# Mutating a nanobody against a FabZ family dehydratase

Our target is a 3-hydroxyacyl-ACP dehydratase of the FabZ family, from Enterobacterales.

Target sequence: MIPHRAPFLLVDRVELLNLELRLIKSTRKVDADDPVFQGHFPGNPVYPGVLQQESMFQSALILMYFLLNKTAIPPLDEQVTNAVGTRVYDVFHLAVVRPGDEMTIRCVITEYDSLIVTAIVQITVSDKVVTIGKGEFCVI

Starting nanobody, numbered sequentially along the chain: QVQLVESGGGLVRTGGSLRLSCAASGSGVNILETKWYRQAPGLQREWIATILQGGSQKYASSVEGRFTGSRENEETVYLYLNNLEPEDTAVYYCEVFLLRQFRSYWGQGTQVTVSS

Here is the predicted structure of the unmutated complex.
């Protein structure tokens, strides 16, 4: 019997999607029973920074999907333009994220040209900043 | 399984108002984008509004100023039809884009009839 991976989506809800401000606010509840805590770390469960970064990137990708495919005119047959390929510049994990925490993820796109999108991202837990970072995405 | 339910259509006199509702049900439903369309008999389907979660909205010129979108929550979007005219008579459809499925779903339509 082959175990299936957990759902690939690491964003639970989108609370705000504003294309004029190029802003998304999303949430991710860290499941207290996530198997990752069995190994990270026994007796001291801490949500891995790389999973936080993935939630940040998925939030930015959702925003970019609507920015790249937004229409102010009558909808046409949808040919979807996607964004992939990421580079992380500066990510600072300022506090730990623990089992049961709810992350609020805010992402703003600060720069955009025809190929490269730059985003600033922030994660808070109970209004305390736990992670900040900057990411770069390629349009394909 | 996702179910999409449109409601709020009906018969109304010229100058009247209606509120259309587009509601998605199912576990973990989160509407990111709603598009509204209408189709009068014998005509092609016409886009009339796009509503994004968080308040971004665009309207076709034929309805701008009279129709207003509103988001109730992650699962429900409204379209307020004001100052209706006989030319607004059509079947109204919503198309919603959902976060978890990352695709659109269509409603089955709700009839709006505006009498003289």
């Amino acid at each position: 019997m082959i175990p299936h991976r957990a759902p690939f989506l690491l964003v639970d809800r989108v609370e705000l999607l504003n294309l004029e401000l190029r802003l998304i606010k999303s949430t991710r509840k860290v499941d207290a029973d996530d198997p990752v805590f069995q190994g990270h770390f026994p007796g001291n469960p801490v949500y891995p920074g790389v999973l936080q970064q993935e939630s940040m990137f998925q939030s930015a990708l959702i925003l970019m999907y609507f920015l790249l495919n937004k229409t102010a005119i009558p909808p046409l047959d949808e040919q979807v333009t996607n964004a992939v390929g990421t580079r992380v510049y500066d990510v600072f994990h300022l506090a730990v994220v623990r089992p049961g925490d709810e992350m609020t993820i805010r992402c703003v796109i600060t720069e955009y040209d025809s190929l490269i999108v730059t985003a600033i991202v922030q994660i808070t837990v109970s209004d305390k900043v736990v992670t900040i970072g900057k990411g770069e995405f390629c349009v394909i | 399984q996702v179910q999409l339910v449109e409601s709020g259509g009906g018969l109304v006199r010229t100058g009247g108002s209606l509120r259309l509702s587009c509601a998605a049900s199912g576990s973990g439903v989160n509407i990111l984008e709603t598009k509204w369309y209408r189709q009068a008999p014998g005509l092609q389907r016409e886009w009339i509004a796009t509503i994004l979660q968080g308040g971004s909205q665009k309207y076709a010129s034929s309805v701008e100023g009279r129709f207003t979108g509103s988001r109730e929550n992650e699962e429900t979007v409204y379209l307020y039809l004001n100052n209706l005219e006989p030319e607004d008579t059509a079947v109204y459809y919503c198309e919603v884009f959902l976060l978890r499925q990352f695709r659109s779903y269509w409603g089955q339509g709700t009839q709006v009839t505006v009498s003289s």

Every structure and effect here comes from a computer prediction of the interface, not from a measurement.

## Trial 1: p.Phe97Met and p.Leu99Phe

We begin in the binder's CDR3 loop, where p.Phe97Met with p.Leu99Phe scores far below the starting design, our first parent. Originally, Phe97 rests against target Tyr65 and Phe66, and Leu99 against target Arg13, Val14 and Ile62. The variant cannot be placed reliably. Perhaps this surface needs the ring and the aliphatic chain where they are, but either mutation could be responsible.

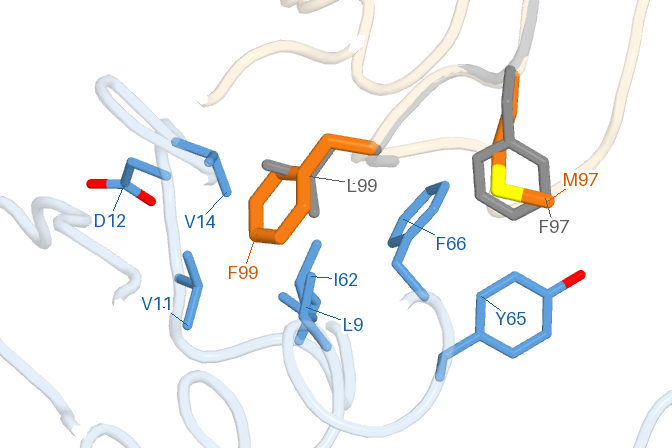
Here p.Phe97Met and p.Leu99Phe are overlaid on the parent's pose, with old side chains gray, new ones orange and target residues, including Val14, Ile62, Tyr65 and Phe66, blue. Each close-up shows one of several predicted models, with close polar atoms joined by dashes; a bond that most other predictions lack is treated as absent in the text.

## Trial 2: p.Glu33Val

In CDR1, p.Glu33Val is predicted to weaken binding. Both side chains touch target Phe66, so look elsewhere: the binder gains contacts with target Thr71 and Ala72, but its Leu52 leaves Phe66 and its Ser56 loses a hydrogen bond to target Glu20. These exchanges offer no clear explanation.

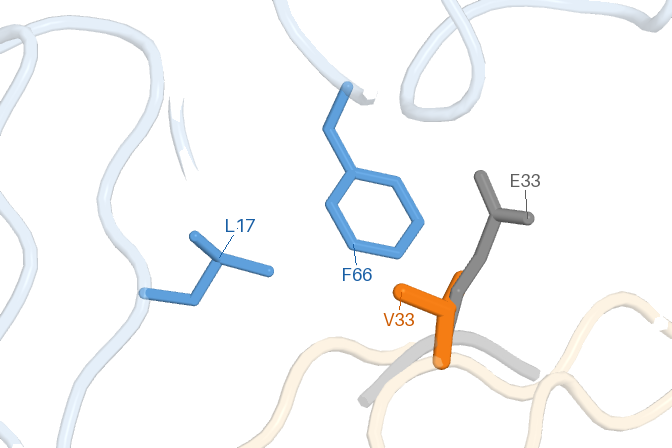
We see p.Glu33Val beside target Leu17 and Phe66.

## Trial 3: p.Asn30Gln and p.Ser56Glu

Combining p.Asn30Gln and p.Ser56Glu gives a much poorer predicted binder. The parent's Asn30 hydrogen-bonds to the backbone of target Val14, and its Ser56 to target Glu20. The variant's placement is uncertain. A longer amide might miss the first bond, and a new carboxylate might repel Glu20.

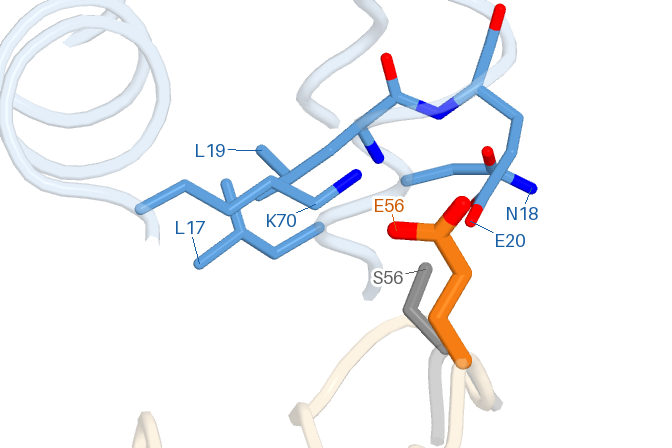
Overlaid on the parent's pose, p.Ser56Glu appears with target Asn18, Leu19 and Glu20.

## Trial 4: p.Lys58Asp

The CDR2 mutation p.Lys58Asp comes out behind in the prediction. Lys58 has no consistent partner on the target, and the aspartate variant has no dependable pose, so the contacts leave this unexplained.

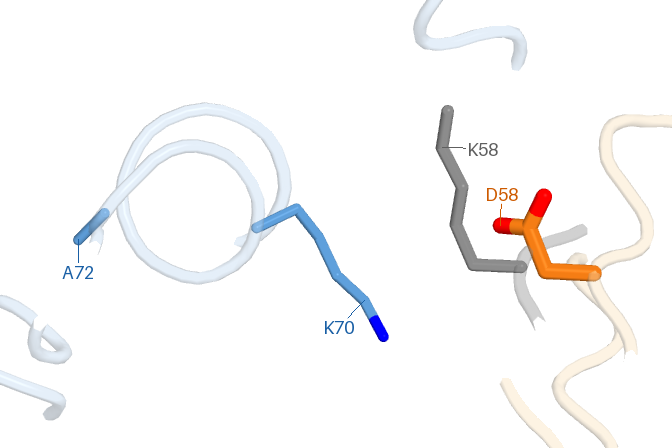
This view shows p.Lys58Asp with target Lys70 and Ala72.

## Trial 5: p.Gln53Asn and p.Arg100Ile

Together, p.Gln53Asn and p.Arg100Ile are predicted to weaken binding greatly. Gln53, in CDR2, lies against target Val14 and Glu15, hydrogen-bonds to Val14's backbone, and pairs its own backbone with that of target Leu17. Arg100, in CDR3, only grazes target Leu9. No convincing pose emerges for the variant. Asparagine may be too short for the side-chain bond, though losing arginine could also matter.

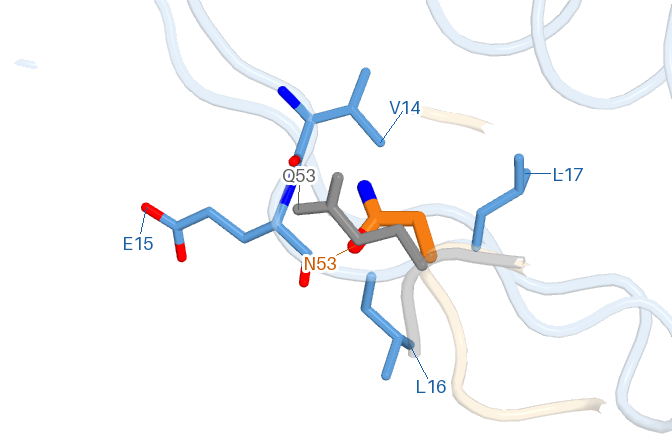
Target Val14 through Leu17 accompany p.Gln53Asn, superimposed on the parent's pose.

## Trial 6: p.Asn30Tyr and p.Gln53Phe

With p.Asn30Tyr and p.Gln53Phe, the design scores far below the parent. Both amides that bond to target Val14's backbone give way to rings, and the pose becomes unreliable. Plausibly, this stretch of strand cannot accommodate so much bulk.

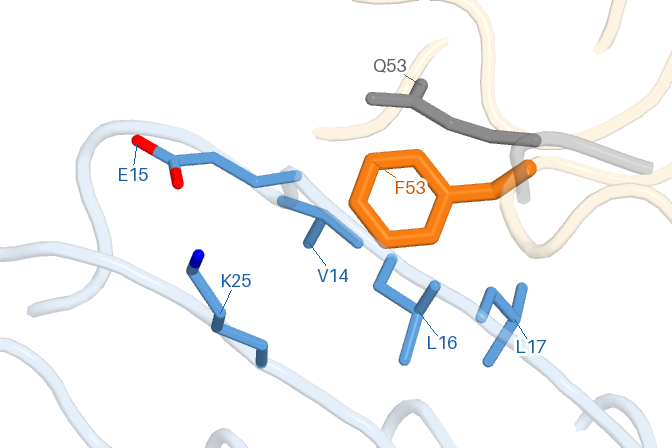
On the parent's pose, p.Gln53Phe is drawn with target Val14 through Leu17 and Lys25.

## Trial 7: p.Gln53Val

On its own, p.Gln53Val is predicted to strengthen binding. Valine gives up glutamine's hydrogen bond to target Val14, keeps the backbone pairing with Leu17, and extends its packing from Val14 and Glu15 to Leu16 and Leu17. Beta-branched residues favor extended backbones, which may suit pairing with a strand.

Elsewhere, binder Phe102 gains target Ile2, while binder Leu52 loses target Phe66 and binder Ser56 loses its bond to target Glu20. This variant becomes the parent.

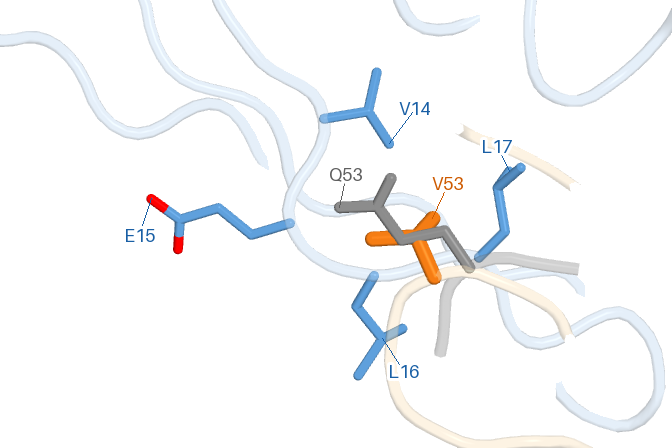
Here p.Gln53Val sits alongside target Val14, Glu15, Leu16 and Leu17.

## Trial 8: p.Glu33Ile and p.Phe102Trp

Adding p.Glu33Ile and p.Phe102Trp makes a poorer predicted binder. Isoleucine still touches target Phe66 but loses glutamate's packing and hydrogen bond with Thr71. In CDR3, tryptophan keeps phenylalanine's target partners, Ile2 and Tyr65, and adds Met1, Ile62 and Phe66. Meanwhile binder Phe97 loses target Tyr65, so the larger ring may gain its contacts at a neighbor's expense.

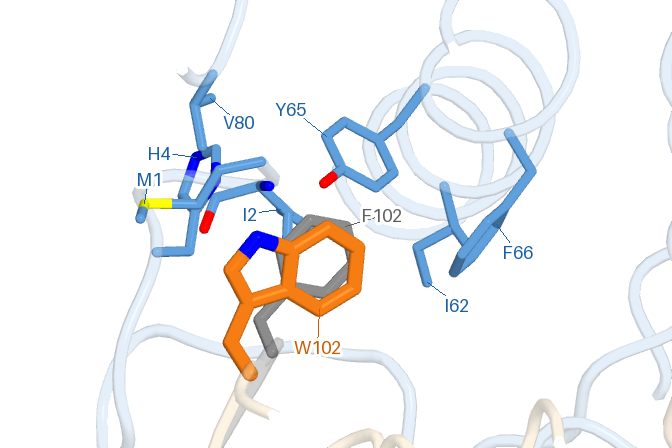
Target Met1, Ile2, Ile62, Tyr65 and Phe66 are shown with p.Phe102Trp.

## Trial 9: p.Thr50Ser and p.Phe102Met

The pair p.Thr50Ser and p.Phe102Met falls far behind in the prediction. Thr50, in CDR2, merely brushes target Thr71 and Ala72, whereas Phe102 presses against target Ile2 and Tyr65. Losing the ring is a plausible cause, but with two mutations and no trustworthy pose, we cannot tell.

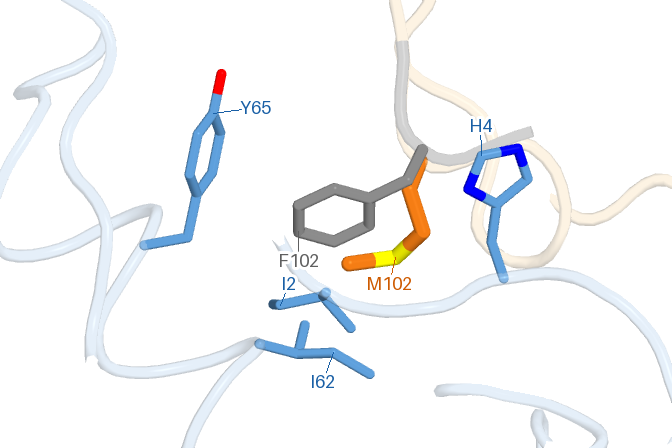
We see p.Phe102Met laid onto the parent's pose, with target Ile2, His4, Ile62 and Tyr65.

## Trial 10: p.Asn30Asp and p.Ser56Thr

Next, p.Asn30Asp with p.Ser56Thr scores far below the parent. Binder Asn30 bonds to target Val14's backbone, while Ser56 now only skims target Leu17 and Asn18. The variant's pose is unresolved. Aspartate lacks asparagine's hydrogen-bond donor and brings negative charge near target Asp12, and either could be costly.

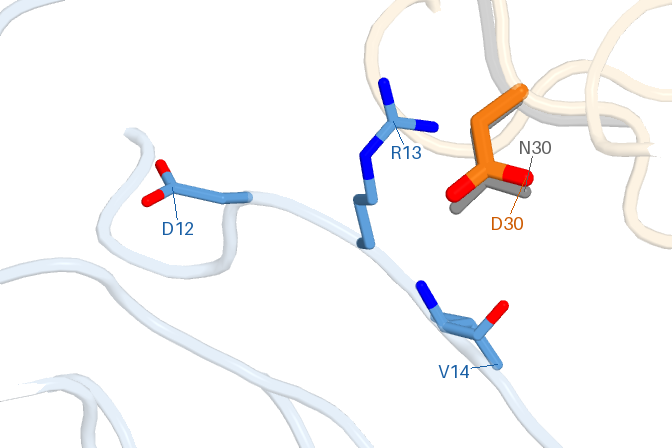
This overlay on the parent's pose shows p.Asn30Asp with target Asp12, Arg13 and Val14.

## Trial 11: p.Glu33Leu and p.Val53Ile

With p.Glu33Leu and p.Val53Ile, predicted binding is essentially unchanged. Isoleucine, also beta-branched, reproduces valine's contacts. Leucine keeps target Phe66 and trades glutamate's contacts with Thr71 for packing against Lys70. Binder Leu32 and Leu52 gain target Leu17, and binder Lys35 gains target Pro75. The extra contacts bring no net advantage, so the parent stays.

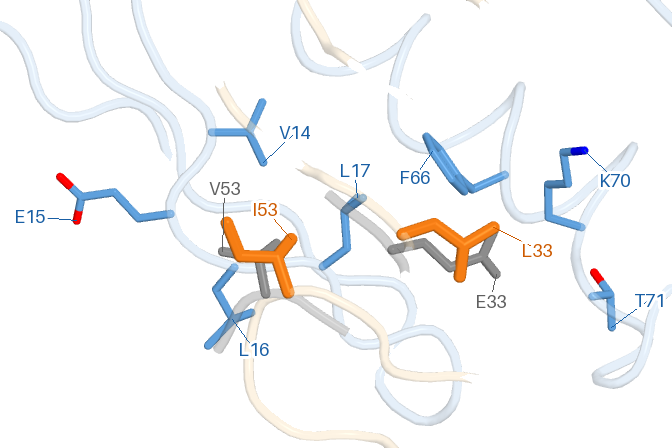
Both p.Val53Ile and p.Glu33Leu appear with target Val14 through Leu17, Phe66, Lys70 and Thr71.

## Trial 12: p.Leu52Tyr and p.Lys58Glu

In CDR2, p.Leu52Tyr with p.Lys58Glu comes out ahead in the prediction. Tyrosine, like leucine, rests on target Leu19. Glutamate forms a salt bridge with target Lys70 where lysine had no steady partner, although binder Arg100 loses one with target Asp12.

Recall that aspartate at position 58 scores below its own parent, so negative charge alone seems insufficient. Glutamate's longer reach may matter, or the tyrosine may contribute. Both mutations carry forward.

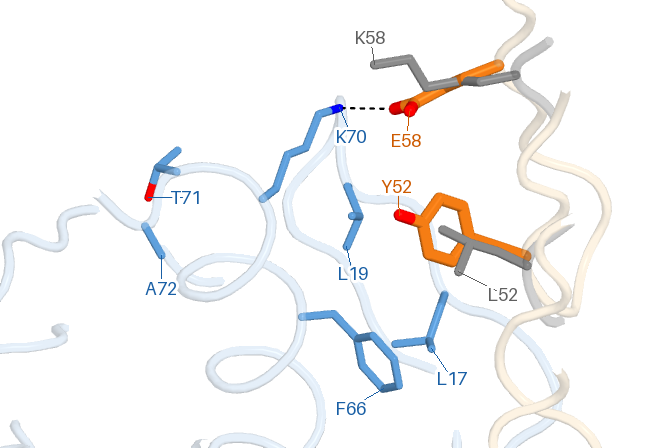
Here are p.Leu52Tyr and p.Lys58Glu with target Leu17, Leu19, Phe66 and Lys70.

## Trial 13: p.Arg100Leu

The single mutation p.Arg100Leu is predicted to weaken binding sharply. The parent's Arg100 makes only glancing contact with target Arg5 and Asp12, yet the variant has no reliable placement. Such light contacts do not explain the loss, though attraction to Asp12 may play a part.

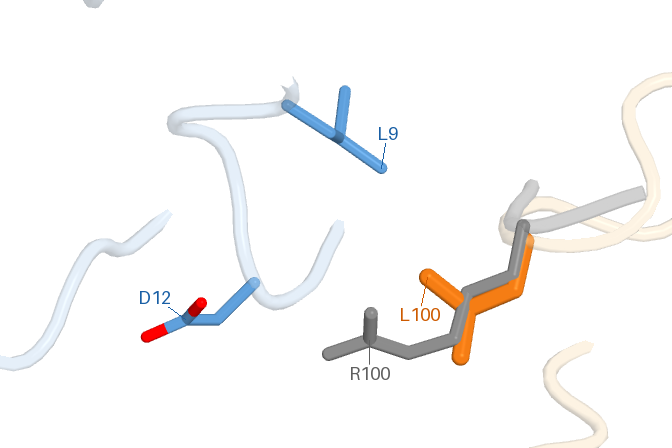
Superimposed on the parent's pose, p.Arg100Leu is shown with target Leu9 and Asp12.

## Trial 14: p.Ser56Gln and p.Gln57Thr

Back in CDR2, p.Ser56Gln and p.Gln57Thr yield a better predicted binder. Where serine hardly reaches target Leu17 and Asn18, glutamine lies against Asn18 and Glu20 and hydrogen-bonds to Leu19's backbone. Binder Leu99 also gains target Ile62. Position 57 has no steady target contact before or after, so the long, neutral amide at 56 is the likelier contributor, though it is not tested alone. We keep both.

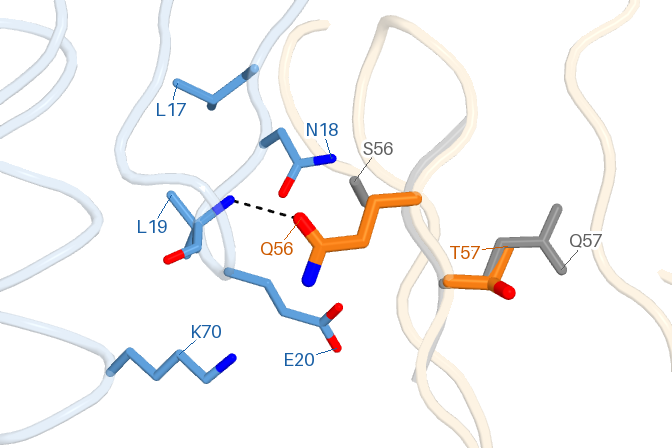
Target Leu17 through Glu20 and Lys70 accompany p.Ser56Gln and p.Gln57Thr.

## Trial 15: p.Phe97Leu and p.Arg100Ile

In CDR3, p.Phe97Leu with p.Arg100Ile scores far below the parent. Leucine retains target Phe66 but loses Tyr65. Isoleucine still grazes target Leu9 but no longer Asp12. The pose shifts, separating binder Tyr52 from target Leu17 and binder Leu99 from target Ile62. The lost ring, the lost charge or both could be responsible.

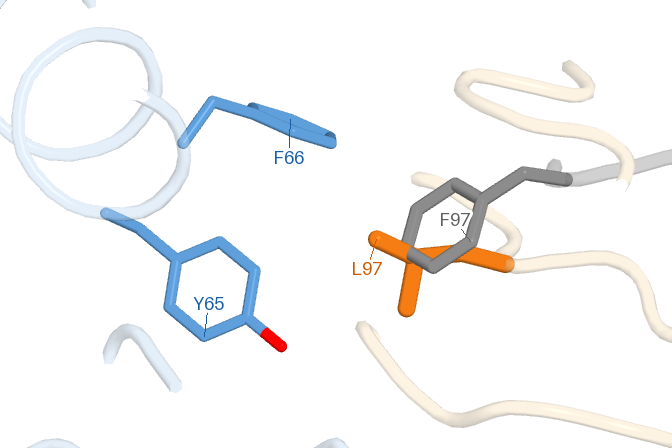
We see p.Phe97Leu beside target Tyr65 and Phe66.

## The resulting design

The best design comes from trial 14 and scores far above the start, with a confidently predicted interface. It carries p.Leu52Tyr, p.Gln53Val, p.Ser56Gln, p.Gln57Thr and p.Lys58Glu.

Final sequence: QVQLVESGGGLVRTGGSLRLSCAASGSGVNILETKWYRQAPGLQREWIATIYVGGQTEYASSVEGRFTGSRENEETVYLYLNNLEPEDTAVYYCEVFLLRQFRSYWGQGTQVTVSS

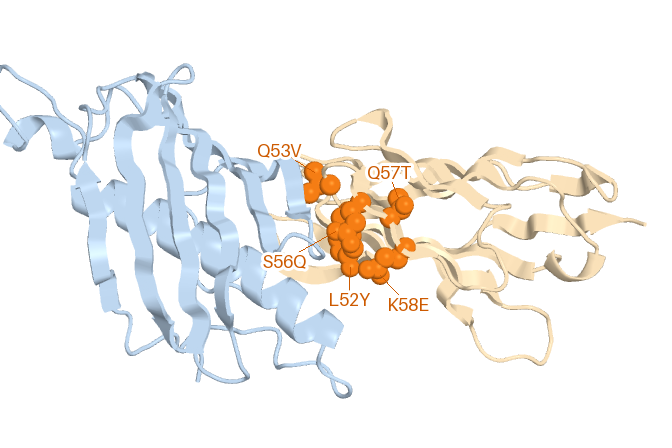
The whole final complex shows the target in pale blue, the binder in pale orange and the mutated side chains as orange spheres.

So what does this target want? Along its stretch from Val14 to Glu20, the predictions favor hydrogen bonds to the backbone, supported by close packing. The binder supplies these with asparagine at 30, a beta-branched hydrophobic residue at 53 and glutamine at 56, while its Tyr52 covers target Leu17 and Leu19.

Against the target helix bearing Ile62, Tyr65 and Phe66, the predictions favor keeping the binder's leucines at 32 and 99 and phenylalanines at 97 and 102. Binder Glu58 and framework Glu74 add modelled salt bridges to target Lys70 and Arg13, respectively.

The predictions argue against valine at binder position 33, aspartate at 58 and leucine in place of Arg100, each tested alone. Replacing Asn30 or either phenylalanine also looks risky, as does asparagine or phenylalanine at 53, though that evidence comes only from paired mutations.